Biochemist: A phenylalanine sits among hydrophobic helix residues, next to a strand a binder could pair with. What protein is this?

Structural biologist: A Toprim domain-containing protein from Maribacter sp. ACAM166, possibly just one domain. All structures and binding effects here are computed, not measured, and may be mistaken.

Biochemist: The target sequence is: MVVTEGMFDFLSVTNFCHDNKSFLILNSLSFIKSAMRYIEFFKDVELYLDNDKAGKEATKWLLQNHEYCIDRSYFYKEYKDINEMYIARKREKGM

The 64-residue minibinder starts as: GPLIKVKDYHVIRASQRPDVAFRAKAEVAREWRISEDDIMVVVLPERNPDGTYDVRIIPQSPPQ

Co-folded model of the target and the binder:
Amino acid sequence: MVVTEGMFDFLSVTNFCHDNKSFLILNSLSFIKSAMRYIEFFKDVELYLDNDKAGKEATKWLLQNHEYCIDRSYFYKEYKDINEMYIARKREKGM
Amino acid sequence: GPLIKVKDYHVIRASQRPDVAFRAKAEVAREWRISEDDIMVVVLPERNPDGTYDVRIIPQSPPQ
């Protein structure tokens, strides 16, 4: 399962991922606890949450509450989110 | 545990997988008269034989 915060982060991840995986689009970090009913059935949960304070706290909470979560935020460590990284990379190539 | 009753959404054949999620969310929000901001979406991995995708819509508030 792949977890993103926003729809645009979801779209950006689809450009880097070819695997047949379920995608969970949270829309809001306030929904993380209700999302656990879906997440708990997966033994490969990749987290693509924002690098801001709220996103890091949400990632930490998920890592503590589901041992099969994997934090993927390292890939976009210089950016707020994976969508910002994707846009930046397109501009470097397309400009 | 069982999910809140979720409408399985068949997306019409010409859509890419990302487009499915946008359309499903917008349609459920309109039909249930709730904000799109109150909806989580799960996009399932497999394409159906008819070319549609299954999407689970999970509202975070009761329908009005």

How do they meet?

Structural biologist: The binder's second strand pairs with target Phe23 and Ile25, while its first helix covers target Met7, Leu11 and that phenylalanine, Phe10.

Biochemist: What does K25H/Q60V do to the binder?

Structural biologist: Helix residue Lys25 hydrogen-bonds to target Asn27; Gln60, on the third strand, touches target Phe31 and bonds to Ser34. Predicted binding is about the same, so the starting design stays. His25 keeps its bond and adds target Met7, while Val60 loses the Ser34 bond, possibly an even trade.

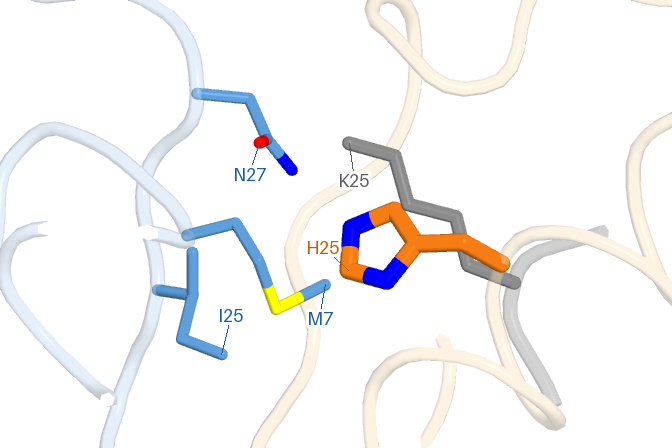
K25H near target Met7, Ile25 and Asn27, with the old side chain gray, the new one orange and target residues blue. Dashes in these pictures mark polar contacts in a single prediction; the discussion ignores those that don't recur across predictions.

Biochemist: And E46D?

Structural biologist: Glu46, on the second strand, has no stable target contact. Computed binding hardly moves, and the mutation is left out. The shorter aspartate finds no partner either.

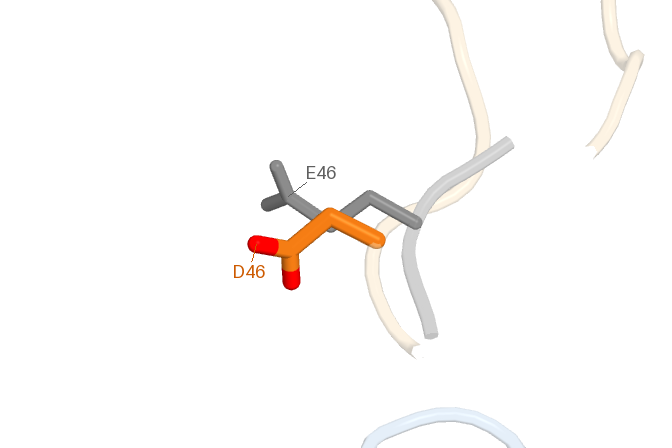
E46D, with no target residue close enough to draw.

Biochemist: What about V43A?

Structural biologist: Val43 rests against target Phe10 and pairs its backbone with Phe23. Alanine is expected to enhance affinity, giving the best design so far. Both interactions survive, so a smaller side chain may simply fit these particular surroundings more easily.

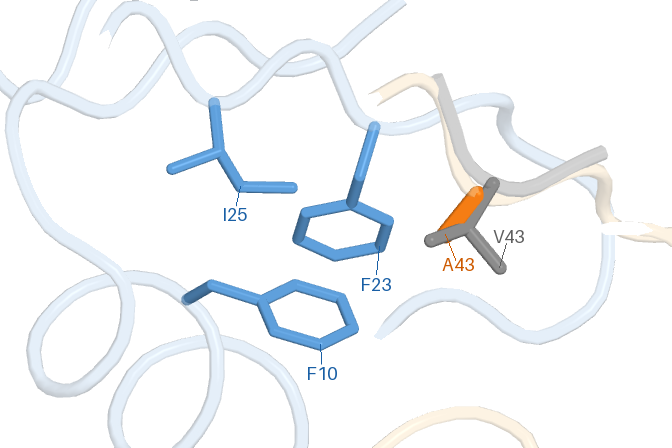
V43A beside target Phe10, Phe23 and Ile25.

Biochemist: Suppose we add F22Q/K25I.

Structural biologist: On the helix, Phe22 touches target Met7 and Phe8, while Lys25 touches Met7 and bonds to Asn27. This mutant is less likely to bind, by the model, and is dropped. It has no reliable placement, so I can only infer that losing the aromatic ring, the hydrogen-bond donor or both is costly.

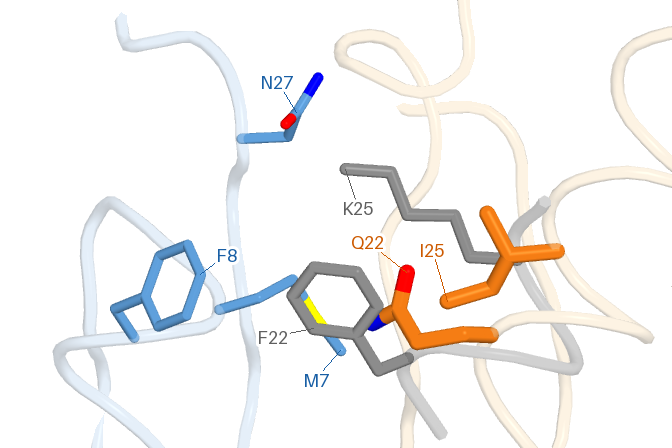
F22Q/K25I laid onto the earlier design's pose, near target Met7, Phe8 and Asn27.

Biochemist: How about the loop mutations D38A/P63Y?

Structural biologist: Asp38 grazes target Asn27 and Phe31, and Pro63 lies against target Ser30. Expected affinity is essentially unchanged, and neither is kept. Ala38 stays peripheral and Tyr63 loses Ser30, suggesting these contacts matter little.

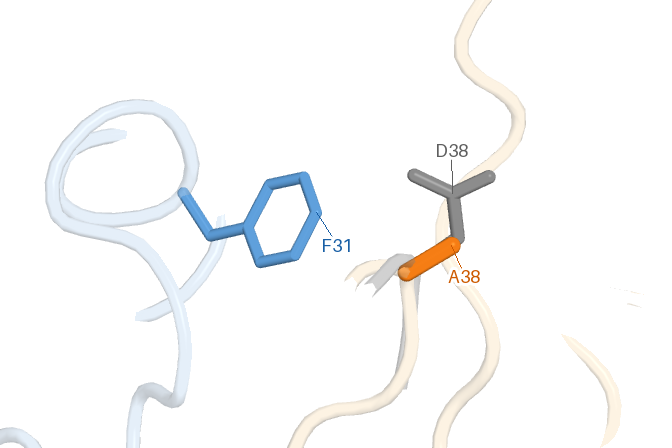
D38A near target Phe31.

Biochemist: What happens with A21M/K25N?

Structural biologist: Helix residue Ala21 brushes target Met7 and Phe10; Lys25 holds Met7 and Asn27. Computed binding goes down, so both are discarded. Met21 makes fuller contact, but the shorter Asn25 loses the Asn27 bond, and binder Arg17 lets go of target Lys21 and Phe23. Either the added bulk or the lost reach could be responsible.

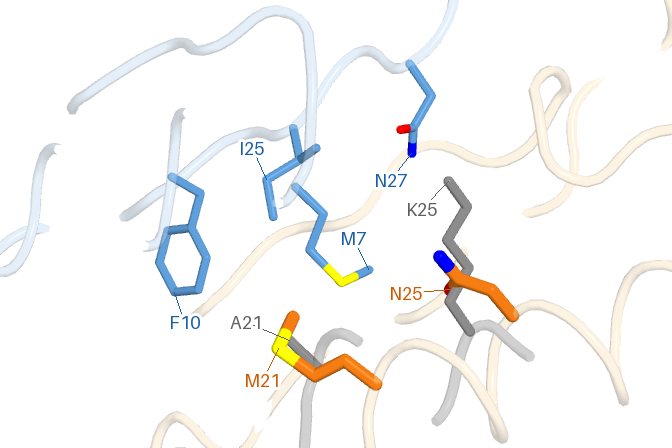
A21M/K25N with target Met7, Phe10, Ile25 and Asn27.

Biochemist: And P18Q/F22I/D38E?

Structural biologist: Helix residue Pro18 sits on target Phe10 and Leu11, Phe22 covers Met7 and Phe8, and Asp38 skims Asn27 and Phe31. The trio is predicted to impair binding and is set aside. Gln18 gains a hydrogen bond to target Thr14, but Ile22 misses Phe8 and Glu38 only skims Phe31. Perhaps the new bond cannot repay the lost aromatic packing.

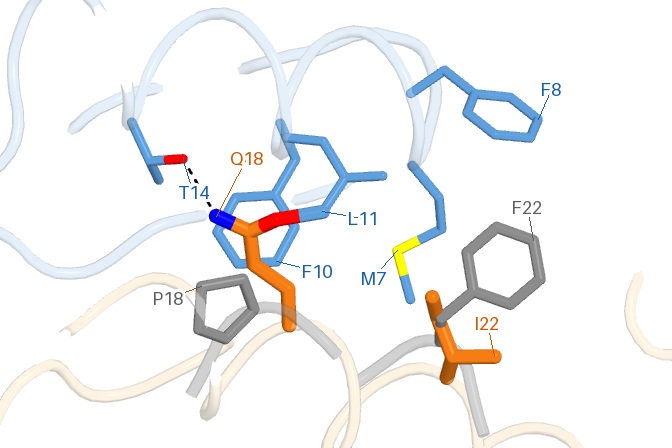
P18Q/F22I facing target Met7, Phe8, Phe10, Leu11 and Thr14.

Biochemist: What of P18L/L44I/P63K?

Structural biologist: Pro18 contacts target Phe10 and Leu11, strand residue Leu44 just reaches Ser22, and Pro63 meets Ser30. Predicted binding is weaker, so none carries forward. Leu18 and Ile44 keep the same partners, Lys63 loses Ser30, and the strand even gains packing. The contacts don't readily explain the decline.

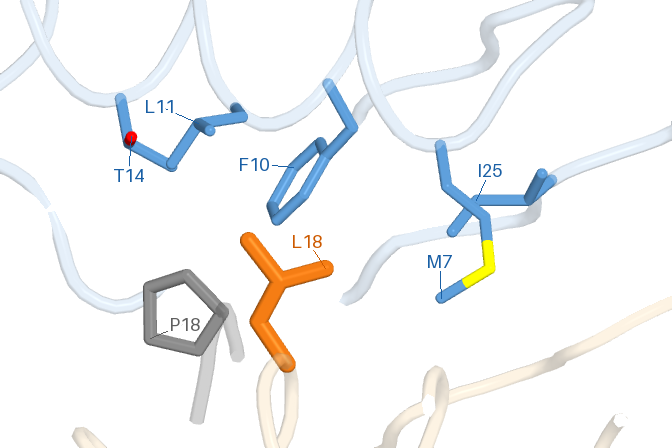
P18L among target Met7, Phe10, Leu11, Thr14 and Ile25.

Biochemist: How does R17F/R47K fare?

Structural biologist: Arg17, on the helix, bonds to the backbone of target Lys21 and leans on Phe23; strand residue Arg47 has no lasting contact. Computed binding goes up, and both join Ala43. Phe17 nestles against target Phe10, Thr14 and Phe23, and binder Phe22 also reaches Phe10. Lys47 remains unengaged, so hydrophobic packing is the likelier cause, though neither mutation is isolated.

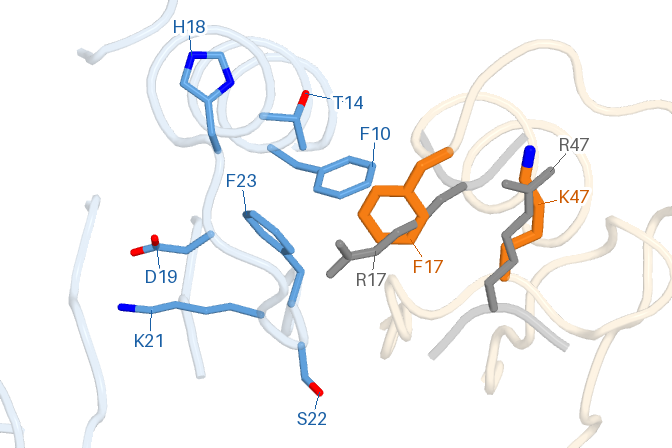
R17F/R47K with target residues including Phe10, Thr14, Lys21 and Phe23.

Biochemist: What if A43V restores the valine?

Structural biologist: Ala43 touches target Phe10 and pairs with Phe23. The reversal is expected to reduce affinity, so alanine stays. Valine keeps both interactions, but binder Phe22 loses Phe10, which may reflect crowding around that ring.

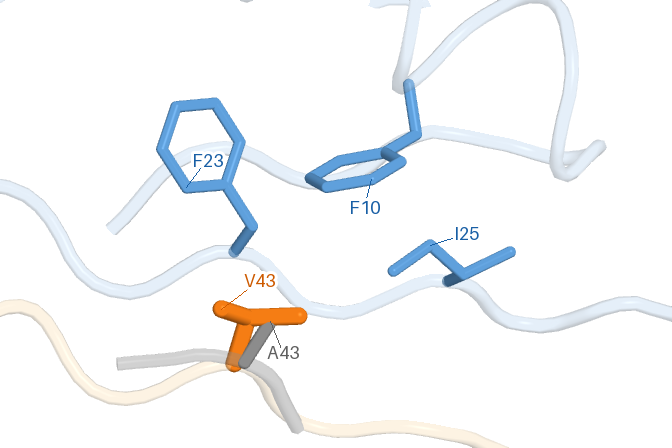
A43V beside target Phe10, Phe23 and Ile25.

Biochemist: And P49E?

Structural biologist: Pro49 lies in a loop, with no persistent target contact. The mutation is predicted to impair binding and is rejected. Glutamate has no partner either, so contacts offer no explanation; proline's rigidity might help shape the loop.

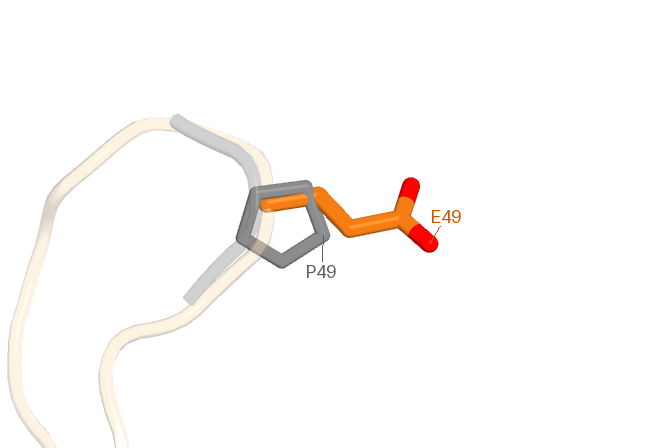
P49E, with no target residue near enough to show.

Biochemist: What does S15E/F17I/P59L do?

Structural biologist: Phe17 lies against target Phe10, Thr14 and Phe23, whereas Ser15 on the helix and Pro59 on the third strand have no regular partners. Predicted binding is far stronger, making this the best design so far. None of the new residues holds a target contact, yet binder Val41 gains target Met7, and Val42 gains Leu24 and Tyr38. The strand may seat more closely, but no single mutation can take the credit.

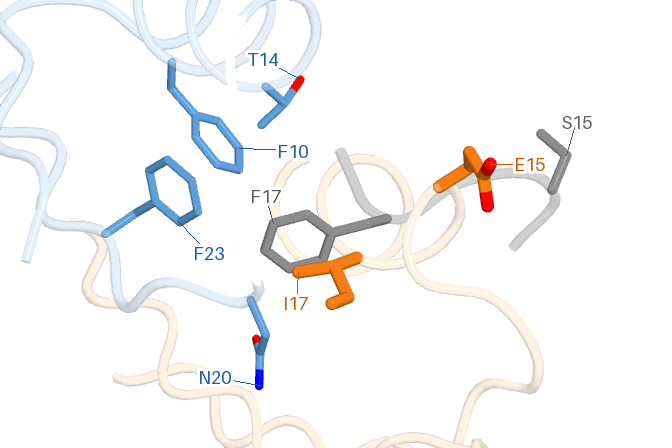
F17I/S15E near target Phe10, Thr14, Asn20 and Phe23.

Biochemist: And P45S/Q60H, on the strands?

Structural biologist: Pro45 touches target Lys21, and Gln60 bonds to Ser34. Computed binding stays about level, so neither is adopted. Ser45 hydrogen-bonds to target Asn20 and Ser22, and His60 meets Phe31 and bonds to Tyr38. Losses may offset this: binder Lys25 releases Asn27, and binder Met40 leaves Tyr38.

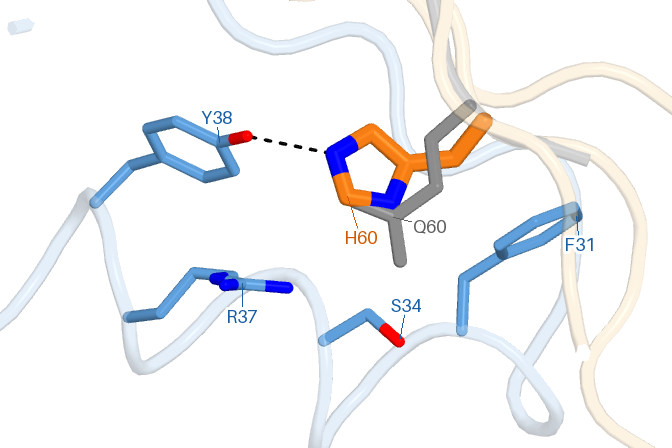
Q60H with target Phe31, Ser34, Arg37 and Tyr38.

Biochemist: How about S61M?

Structural biologist: Loop residue Ser61 grazes target Phe31. By the model, the mutant is about as likely to bind, and serine stays. Methionine also only grazes the ring, and a new contact there from binder Pro63 apparently adds little.

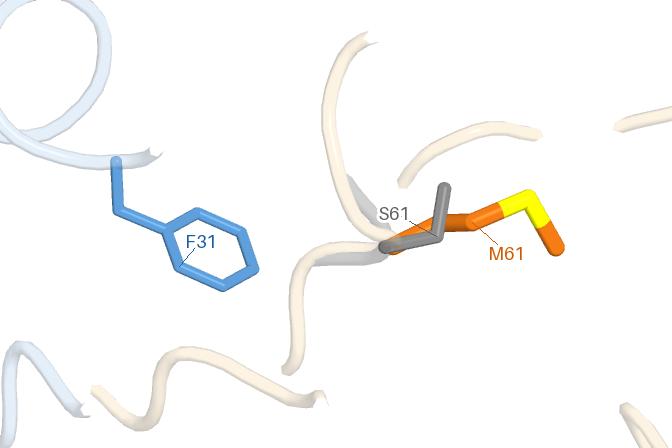
S61M near target Phe31.

Biochemist: What does A43V do in this background?

Structural biologist: Ala43 now makes only its backbone bond to target Phe23. Here valine is predicted to improve binding, and it is kept. It adds side-chain contact with Phe23, while binder Phe22 gains target Leu11. Perhaps replacing Phe17 left room, although alanine was also preferred alongside Arg17, so the wider seating probably matters.

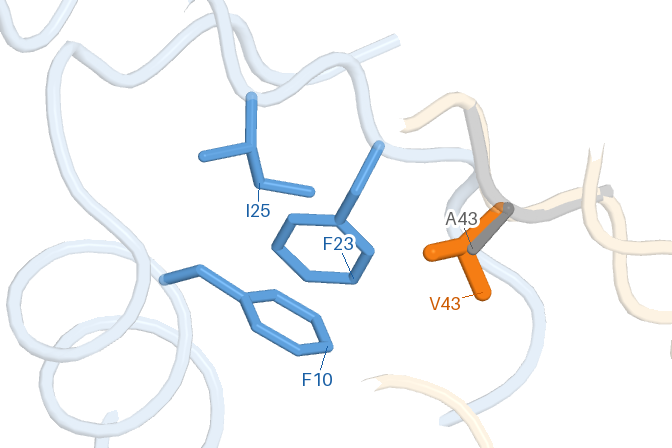
A43V with target Phe10, Phe23 and Ile25.

Biochemist: And P18K/V41F/Y53M?

Structural biologist: Pro18 covers target Phe10, Leu11 and Thr14. Val41 touches target Met7 and Ile25, pairing with the latter's backbone, and third-strand Tyr53 brushes Asn20. Computed binding goes down sharply, and the mutant is dropped. Lys18 bonds to Thr14 but loses Phe10, Phe41 keeps Ile25 but loses Met7, and Met53 meets Asn20. Binder Ala21 and Lys25 lose packing too, suggesting that charge or bulk disturbs the helix on this hydrophobic patch.

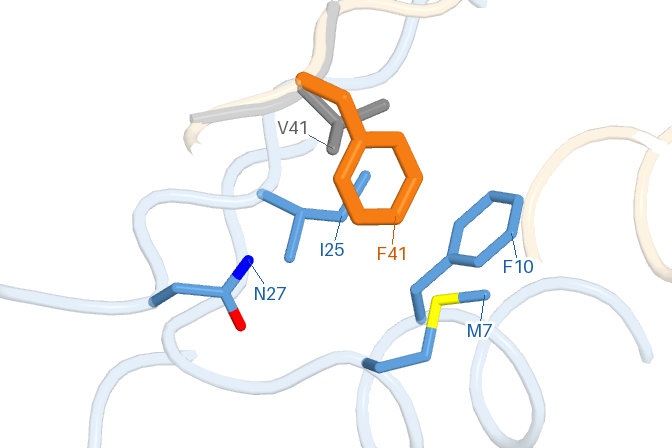
V41F among target Met7, Phe10, Ile25 and Asn27.

Biochemist: What about K25H/E46D?

Structural biologist: Lys25 touches target Met7 and bonds to Asn27; Glu46 has no settled partner. The pair is expected to enhance affinity and is kept. His25 preserves both interactions and Asp46 just reaches target Asn20, while binder Pro18 loses Leu11 and Val41 loses Met7. These contacts don't explain the gain. Both mutations appeared in neutral mutants earlier, so the background or their combination may matter.

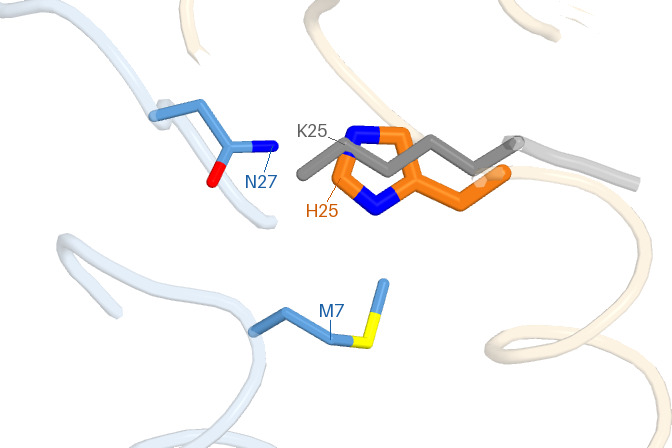
K25H beside target Met7 and Asn27.

Biochemist: Which design comes out best overall?

Structural biologist: That one, carrying S15E/R17I/K25H/E46D/R47K/P59L, with Val43 restored. Its predicted binding is far stronger than the starting design's, and its interface is modelled with confidence. The sequence is: GPLIKVKDYHVIRAEQIPDVAFRAHAEVAREWRISEDDIMVVVLPDKNPDGTYDVRIILQSPPQ

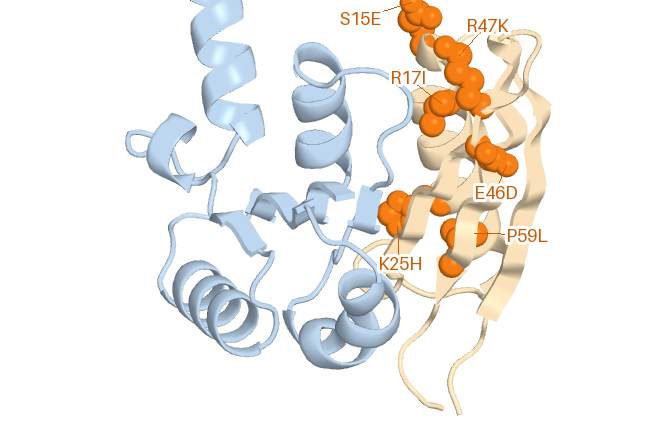
The final complex, with the target pale blue, the binder pale orange and side chains that differ from the start as orange spheres.

Biochemist: So what does this target want from a binder?

Structural biologist: The predictions favor a paired strand flanked by hydrophobic packing. Binder Val41 and Val43 bond to the backbones of target Ile25 and Phe23. Binder Met40 spreads across target Leu24, Leu26, Phe31 and Tyr38, with Val42 and Ile58 also meeting that tyrosine. On the binder helix, they favor compact Pro18 and small Ala21 against target Phe10, aromatic Phe22 over Met7, Phe8 and Leu11, and histidine or lysine at 25 to hydrogen-bond with Asn27.

They disfavor the mutants that replace binder Pro18 or Phe22 or enlarge Ala21 or Val41, though those changes always came with others, and they disfavor glutamate in place of Pro49. Extra contacts alone do not ensure stronger predicted binding, and the choice between alanine and valine at 43 needs revisiting whenever its surroundings change.